Target, a DUF2931 family protein from Aeromonas: MQFRWISLSLLMFALLGCSSKGMANSQNTMDWRYMVGTNADRIWNSKTNFYREGKPIHGAESGVVTVVSEDYLKAKEFRWEIGKGRGVTNQPVPDQVKIEWVSFHDKKRYGITLKLPVDIGTQMAQRYLISNGKKREETQRNVIAVGMAPGGYVEVFLTQYNVKPDILLVRGLAHEVTDDYYDLKIPLARQYQERWAAFDKDFSVAYQKYPIPMGMDWAPVMDAYRAAQAKTDTNPVN

Starting minibinder, 78 residues: GVYEFDFTKPNEILRKHMKSQDDKDELFNLVAEGKLDEAKELLKKTPGMTDDDVDEVMDAINKNDLDDVAFFLDFIRR

A model of the two together, with the target as the first chain:
């Protein structure tokens, strides 16, 4: 009853009253997924931890291993490849993520903490009516994806099948971290010596022949990846 | 609830062998429609895929929630 009266008044008043009475609910609880991925061979995600207001929500160690072909490197049609993920039920949406990975290309462990947009819950909750051939369904970008790249580049974006384009939430350039992640008191080079030798044997020739971007040089490349996606999010339903 | 999924291996297989955009779109549509026998036959016809490769991809399709599989296959066809 009162909401309908408020709506009519706001139509006449037009534009101002709700903001003074609204309390933003900074905590949205919903079902969501996160996943980790990369755009090059041998990126090892060692930490992806999500937080809300300083409290941990969810996180995991995850190895992300992508095999790309020499044709992929030659064509320079770089894309995020998706590997591991987790679903969460009835959990707060995050406002922060802490990410660490090892890049075999430059033999460094990277770490970064990223603040997520304050409106992430609103963006994730937005539903669209999508046609997927024979039927129409309502869907939403309820997958938080973390894309990690050689040289410390990282993106966090929203995604879901048939809802396009993906939405970039934040990007960053991670810093080298030298702490022993596994608390083994062993330098990174010794922990990964055999894996780095295997990478040099199996992959380095292709990457020398077809060099890839590093660090922030990935930004315009991955912008082009998103820009090439179709636009299907034209029928909002809330 | 928490559950885990891992499409790393089937992603590697499909990226290595399935080159046709039409085949990627067909695989997505067949799986989304529950036509899993037809999805398997499409994989068998894909040049370079071994019987073990086909089994690996079909195992991932069968053991995971359909929405997660649909999401994965949509990423393959991008």
């Amino acid at each position: 009853m009162q909401f309908r009266w408020i709506s009519l008044s706001l139509l006449m008043f037009a534009l101002l009253g709700c903001s003074s009475k609204g309390m933003a609910n900074s905590q949205n609880t919903m079902d969501w997924r996160y996943m980790v991925g990369t755009n090059a061979d041998r990126i090892w995600n060692s930490k992806t931890n999500f937080y809300r207001e300083g409290k941990p929500i969810h996180g995991a160690e995850s190895g992300v291993v992508t095999v790309v072909s020499e044709d992929y490197l030659k064509a320079k049609e770089f894309r995020w490849e998706i590997g591991k993920g987790r679903g969460v039920t009835n959990q707060p949406v995050p406002d922060q993520v802490k990410i660490e990975w090892v890049s075999f290309h430059d033999k460094k462990r990277y770490g970064i903490t990223l603040k997520l947009p304050v409106d992430i819950g609103t963006q994730m909750a937005q539903r669209y009516l999508i046609s997927n051939g024979k039927k129409r369904e309502e869907t939403q970008r309820n997958v938080i994806a973390v894309g990690m790249a050689p040289g410390g580049y990282v993106e966090v974006f929203l995604t879901q099948y048939n809802v396009k384009p993906d939405i970039l939430l934040v990007r960053g350039l991670a810093h080298e971290v030298t702490d022993d992640y596994y608390d083994l008191k062993i330098p990174l080079a010794r922990q990964y010596q055999e894996r780095w030798a295997a990478f040099d044997k199996d992959f380095s020739v292709a990457y020398q022949k077809y060099p890839i971007p590093m660090g922030m040089d990935w930004a315009p490349v991955m912008d082009a990846y998103r820009a090439a996606q179709a636009k299907t999010d034209t029928n909002p339903v809330n | 609830g928490v559950y885990e999924f891992d499409f790393t291996k089937p992603n590697e297989i499909l990226r290595k062998h399935m080159k046709s955009q039409d085949d990627k779109d067909e695989l997505f549509n067949l799986v989304a429609e529950g036509k899993l026998d037809e999805a398997k036959e499409l994989l068998k016809k894909t040049p370079g895929m071994t019987d073990d490769d086909v089994d690996e991809v079909m195992d991932a399709i069968n053991k995971n929630d359909l929405d997660d599989v649909a999401f994965f296959l949509d990423f393959i066809r991008r």

The binder's first strand pairs with the target's backbone along G83 to T89. Its fifth helix lies against target M35, I82, T159 and Y161, with R33 and K164 offering positive charges, while its first helix meets target R79 and E81. All structures and effects on binding are computed from a model's assessment of the interface, not measured. Each round edits the template, the best binder so far.

## Round 1: F75Y

Variant F75Y is predicted to be strongly affinity-lowering, and the template stays. In the fifth helix, F75 rests against target W80, I82 and T159. Tyrosine cannot be placed reliably, so it is only an inference that its hydroxyl suits this largely nonpolar patch poorly.

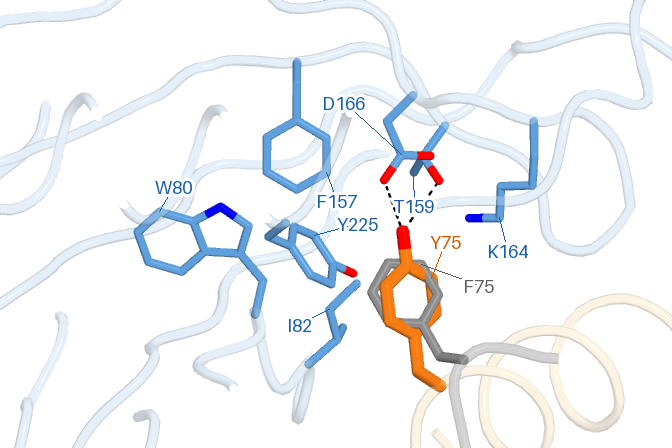
F75Y, with the old side chain gray, the new one orange, and target residues including W80, I82 and T159 blue. Here and below, any dashes link polar atoms that lie close in one sampled model; the discussion ignores those that don't recur across predictions.

## Round 2: D6E

D6E is a large computed loss for binding and is dropped. Either acid on the first strand forms a salt bridge with target K84, but with glutamate, both this position and binder F5 stop packing against that lysine. The extra methylene may spoil a close fit that charge alone cannot replace.

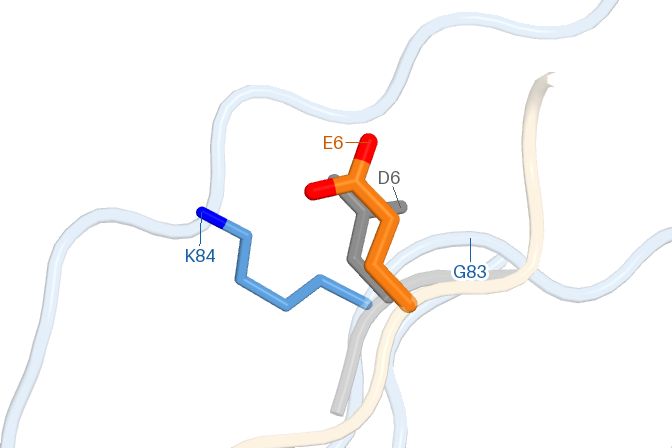
D6E beside target G83 and K84.

## Round 3: F71H

The model predicts improved binding for F71H, which becomes the template. In the fifth helix, F71 touches target M35, I82, V143, T159 and Q160. Histidine trades I82 and T159 for target Y161 and R33, hydrogen bonding to the latter. A smaller side chain may let the helix settle more comfortably.

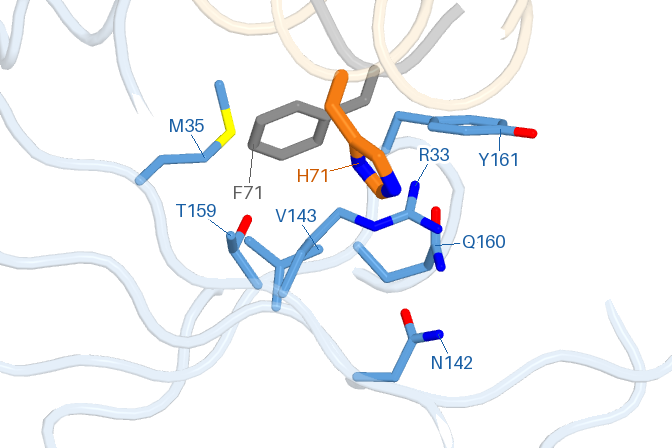
F71H among target R33, M35, V143, Q160 and Y161.

## Round 4: D67Y

The D67Y variant's predicted grip is looser than the template's, so D67 stays. This fifth-helix aspartate forms a salt bridge with target R33 and a hydrogen bond to Y161. Tyrosine lies against both and hydrogen bonds to target N142 and Q160, while binder H71 loses its packing with R33. The new contacts apparently do not repay the lost charge pair.

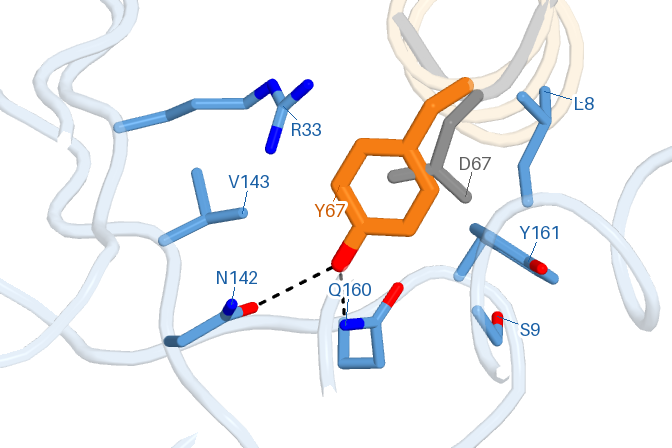
D67Y with target R33, N142, Q160 and Y161.

## Round 5: E4N

With E4N, the binder is expected to bind far less tightly, and the edit is discarded. On the template's first strand, E4 lies along target R86 and pairs with its charge. Asparagine is shorter and neutral, which plausibly removes that anchor, although its modelled placement is too uncertain to confirm this.

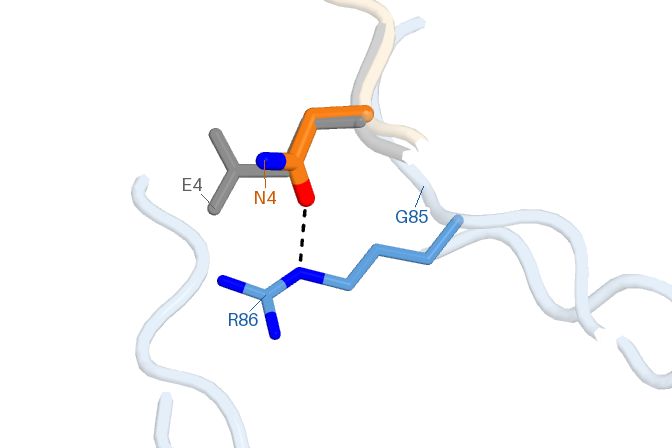
E4N beside target G85 and R86.

## Round 6: D68E

Compared with the template, D68E is predicted to reduce affinity and is not kept. Both acids reach from the fifth helix to form a salt bridge with target R33. Nearby, however, binder H71 exchanges packing against R33 for contact with target T159, suggesting that the longer acid disturbs the local geometry.

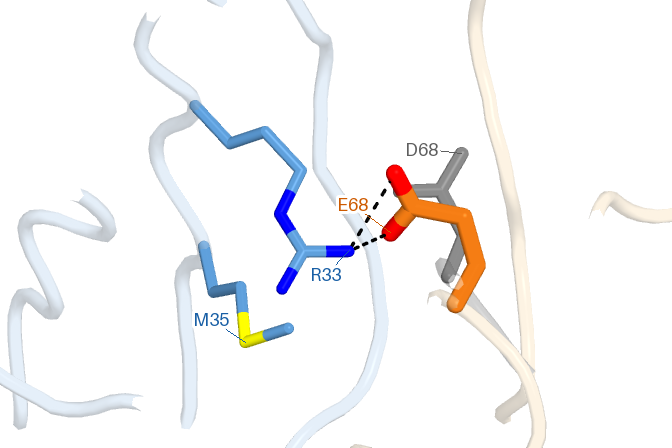
D68E beside target R33 and M35.

## Round 7: F75V

Variant F75V is modelled as sharply affinity-lowering, so F75 remains. In this template the ring contacts target I82, F157 and T159, whereas valine reaches only E81 and I82. Binder D67 also loses its hydrogen bond to target Y161. Together with F75Y, this suggests a need for a side chain both large and fully nonpolar.

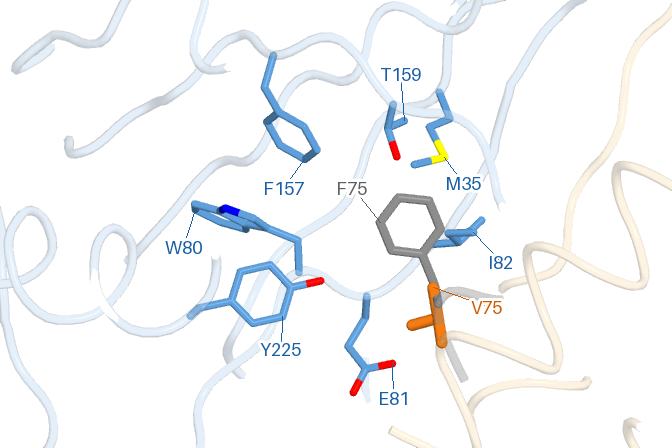
F75V among target E81, I82, F157 and T159.

## Round 8: A70R

A70R is a predicted loss for binding and is set aside. In the fifth helix, A70 touches target Y161. Arginine keeps that contact, adding a hydrogen bond to it and a salt bridge with target E137. These gains do not explain the result, though confining a flexible, charged side chain may be costly.

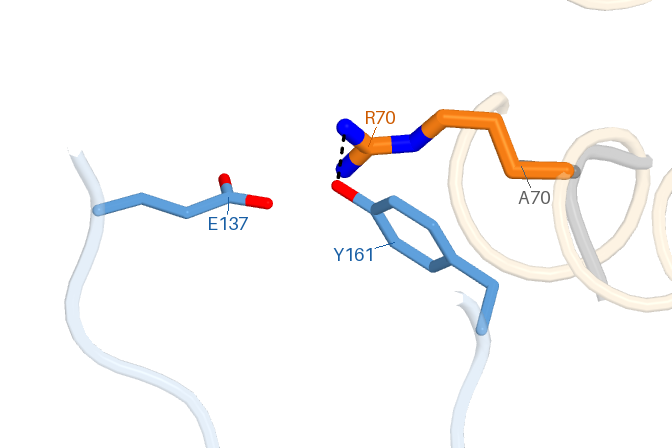
A70R with target E137 and Y161.

## Round 9: A70L

For A70L, the model indicates improved binding, and the edit joins F71H in the template. Leucine, like alanine, sits against target Y161, probably offering the ring more nonpolar surface without arginine's charge. Elsewhere, binder D65 gains a salt bridge with target R33, binder H71 shifts its packing from R33 to target T159, and binder D67 loses its hydrogen bond to Y161.

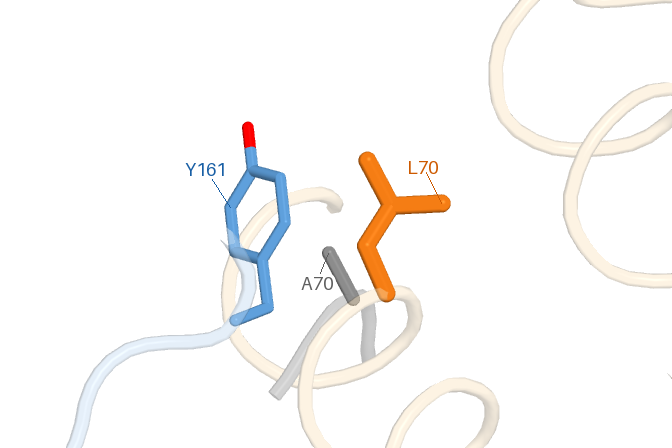
A70L beside target Y161.

## Round 10: R15Y

The R15Y variant's modelled hold on the target is much looser, and the template is unchanged. From the first helix, R15 lies against target R79 and E81, forming a salt bridge with E81. Tyrosine instead contacts target V67, V68, Y72 and R79. Losing the bridge seems to outweigh any relief from having two arginines close together.

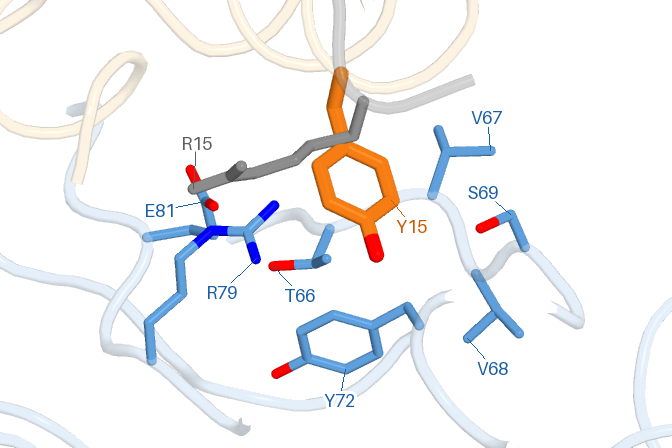
R15Y among target V67, V68, Y72, R79 and E81.

## Round 11: H71V

With H71V, the binder is expected to bind more tightly, so the template now carries V71 and L70. Valine retains contact with target M35, Q160 and Y161 but gives up V143 and T159. Binder D67 and R77 gain hydrogen bonds to target Y161 and N162, respectively. The progression from phenylalanine through histidine to valine suggests that compactness matters more here than hydrogen bonding by this side chain.

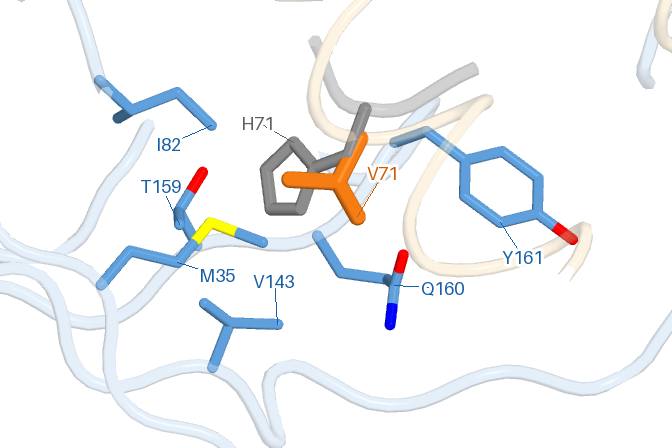
H71V among target M35, T159, Q160 and Y161.

## Round 12: V2T

V2T is predicted to roughly preserve the template's affinity and is not adopted. Both residues lean on target H58 from the first strand. Their similar branched shapes probably explain why the hydroxyl is tolerated.

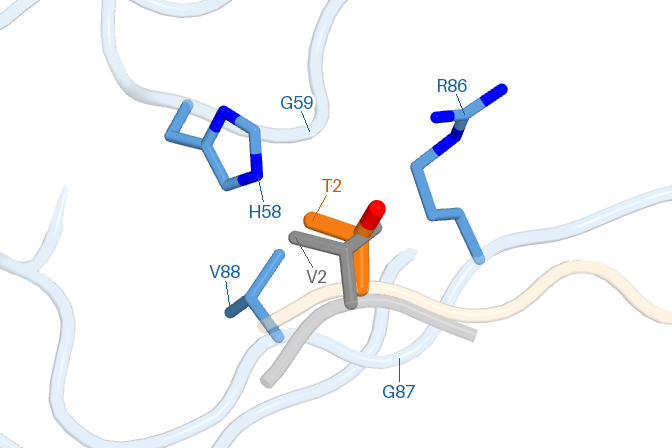
V2T with target H58, G87 and V88.

## Round 13: K35E

Variant K35E is computed to be essentially affinity-preserving, and K35 stays. This binder loop lysine sits near the like charge of target K134. Glutamate removes that pairing but makes no lasting target contact, so the repulsion was probably minor.

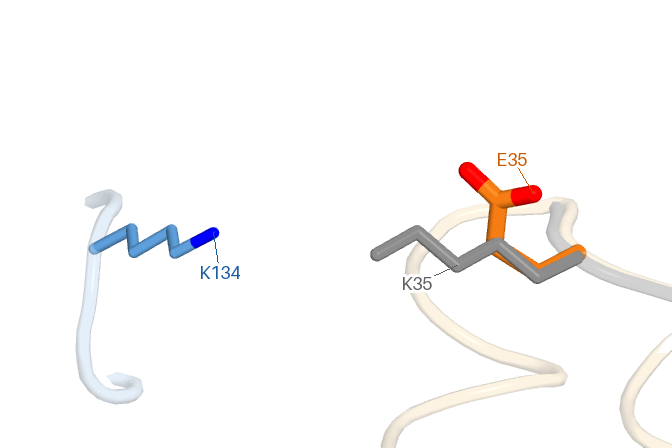
K35E with target K134.

## Round 14: N11L

N11L is about binding-neutral in the prediction and is not carried forward. In the first helix, N11 hydrogen bonds to target E81. Leucine packs against E81 instead, while binder F7 and T8 gain packing with target G83. The exchange appears to be an even one.

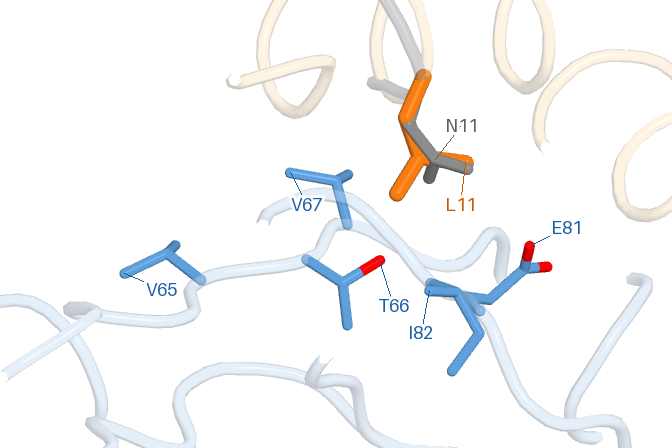
N11L with target V67, E81 and I82.

## Round 15: E33D

The model reports practically unaltered binding for E33D, and the template stands. Either acid in the second helix only grazes target K134, so shortening the side chain likely has little to disturb.

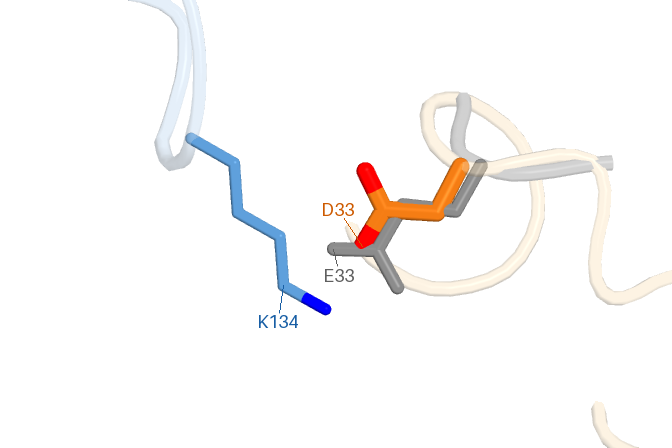
E33D with target K134.

## The resulting design

The best variant overall is A70L/F71V, predicted to bind far better than the start, with a confidently modelled interface.

Final sequence: GVYEFDFTKPNEILRKHMKSQDDKDELFNLVAEGKLDEAKELLKKTPGMTDDDVDEVMDAINKNDLDDVLVFLDFIRR

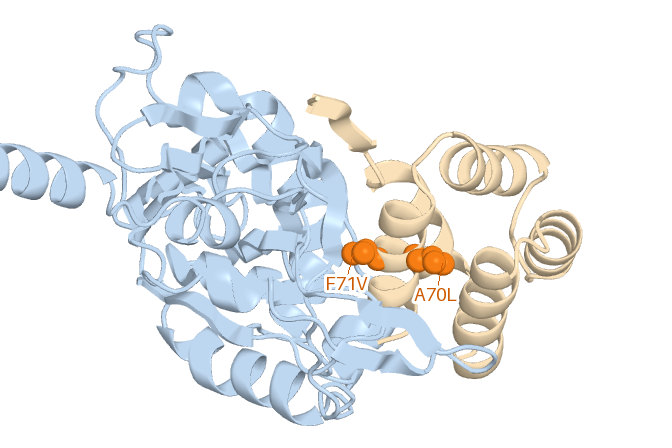
The final complex, with the target pale blue, the binder pale orange and the A70L/F71V side chains as orange spheres.

## What the target wants

The predictions favor a binder that pairs a strand with target G83 to T89 and presents a closely fitted helix alongside. On that helix they prefer leucine at 70 against target Y161, a compact valine at 71 against target M35, Q160 and Y161, and phenylalanine at 75 against target W80, I82, F157 and T159.

Around this core, they favor complementary charges: binder E4 at target R86, binder D6 at target K84, binder D67 and D68 at target R33, and binder R15 at target E81. Binder positions 2, 11, 33 and 35 each tolerate the one alternative tried.

The predictions argue against lengthening the binder's aspartates at 6 and 68, against the neutral replacements tried at 4, 15 and 67, and against arginine at 70, a bulky ring at 71, and tyrosine or valine at 75.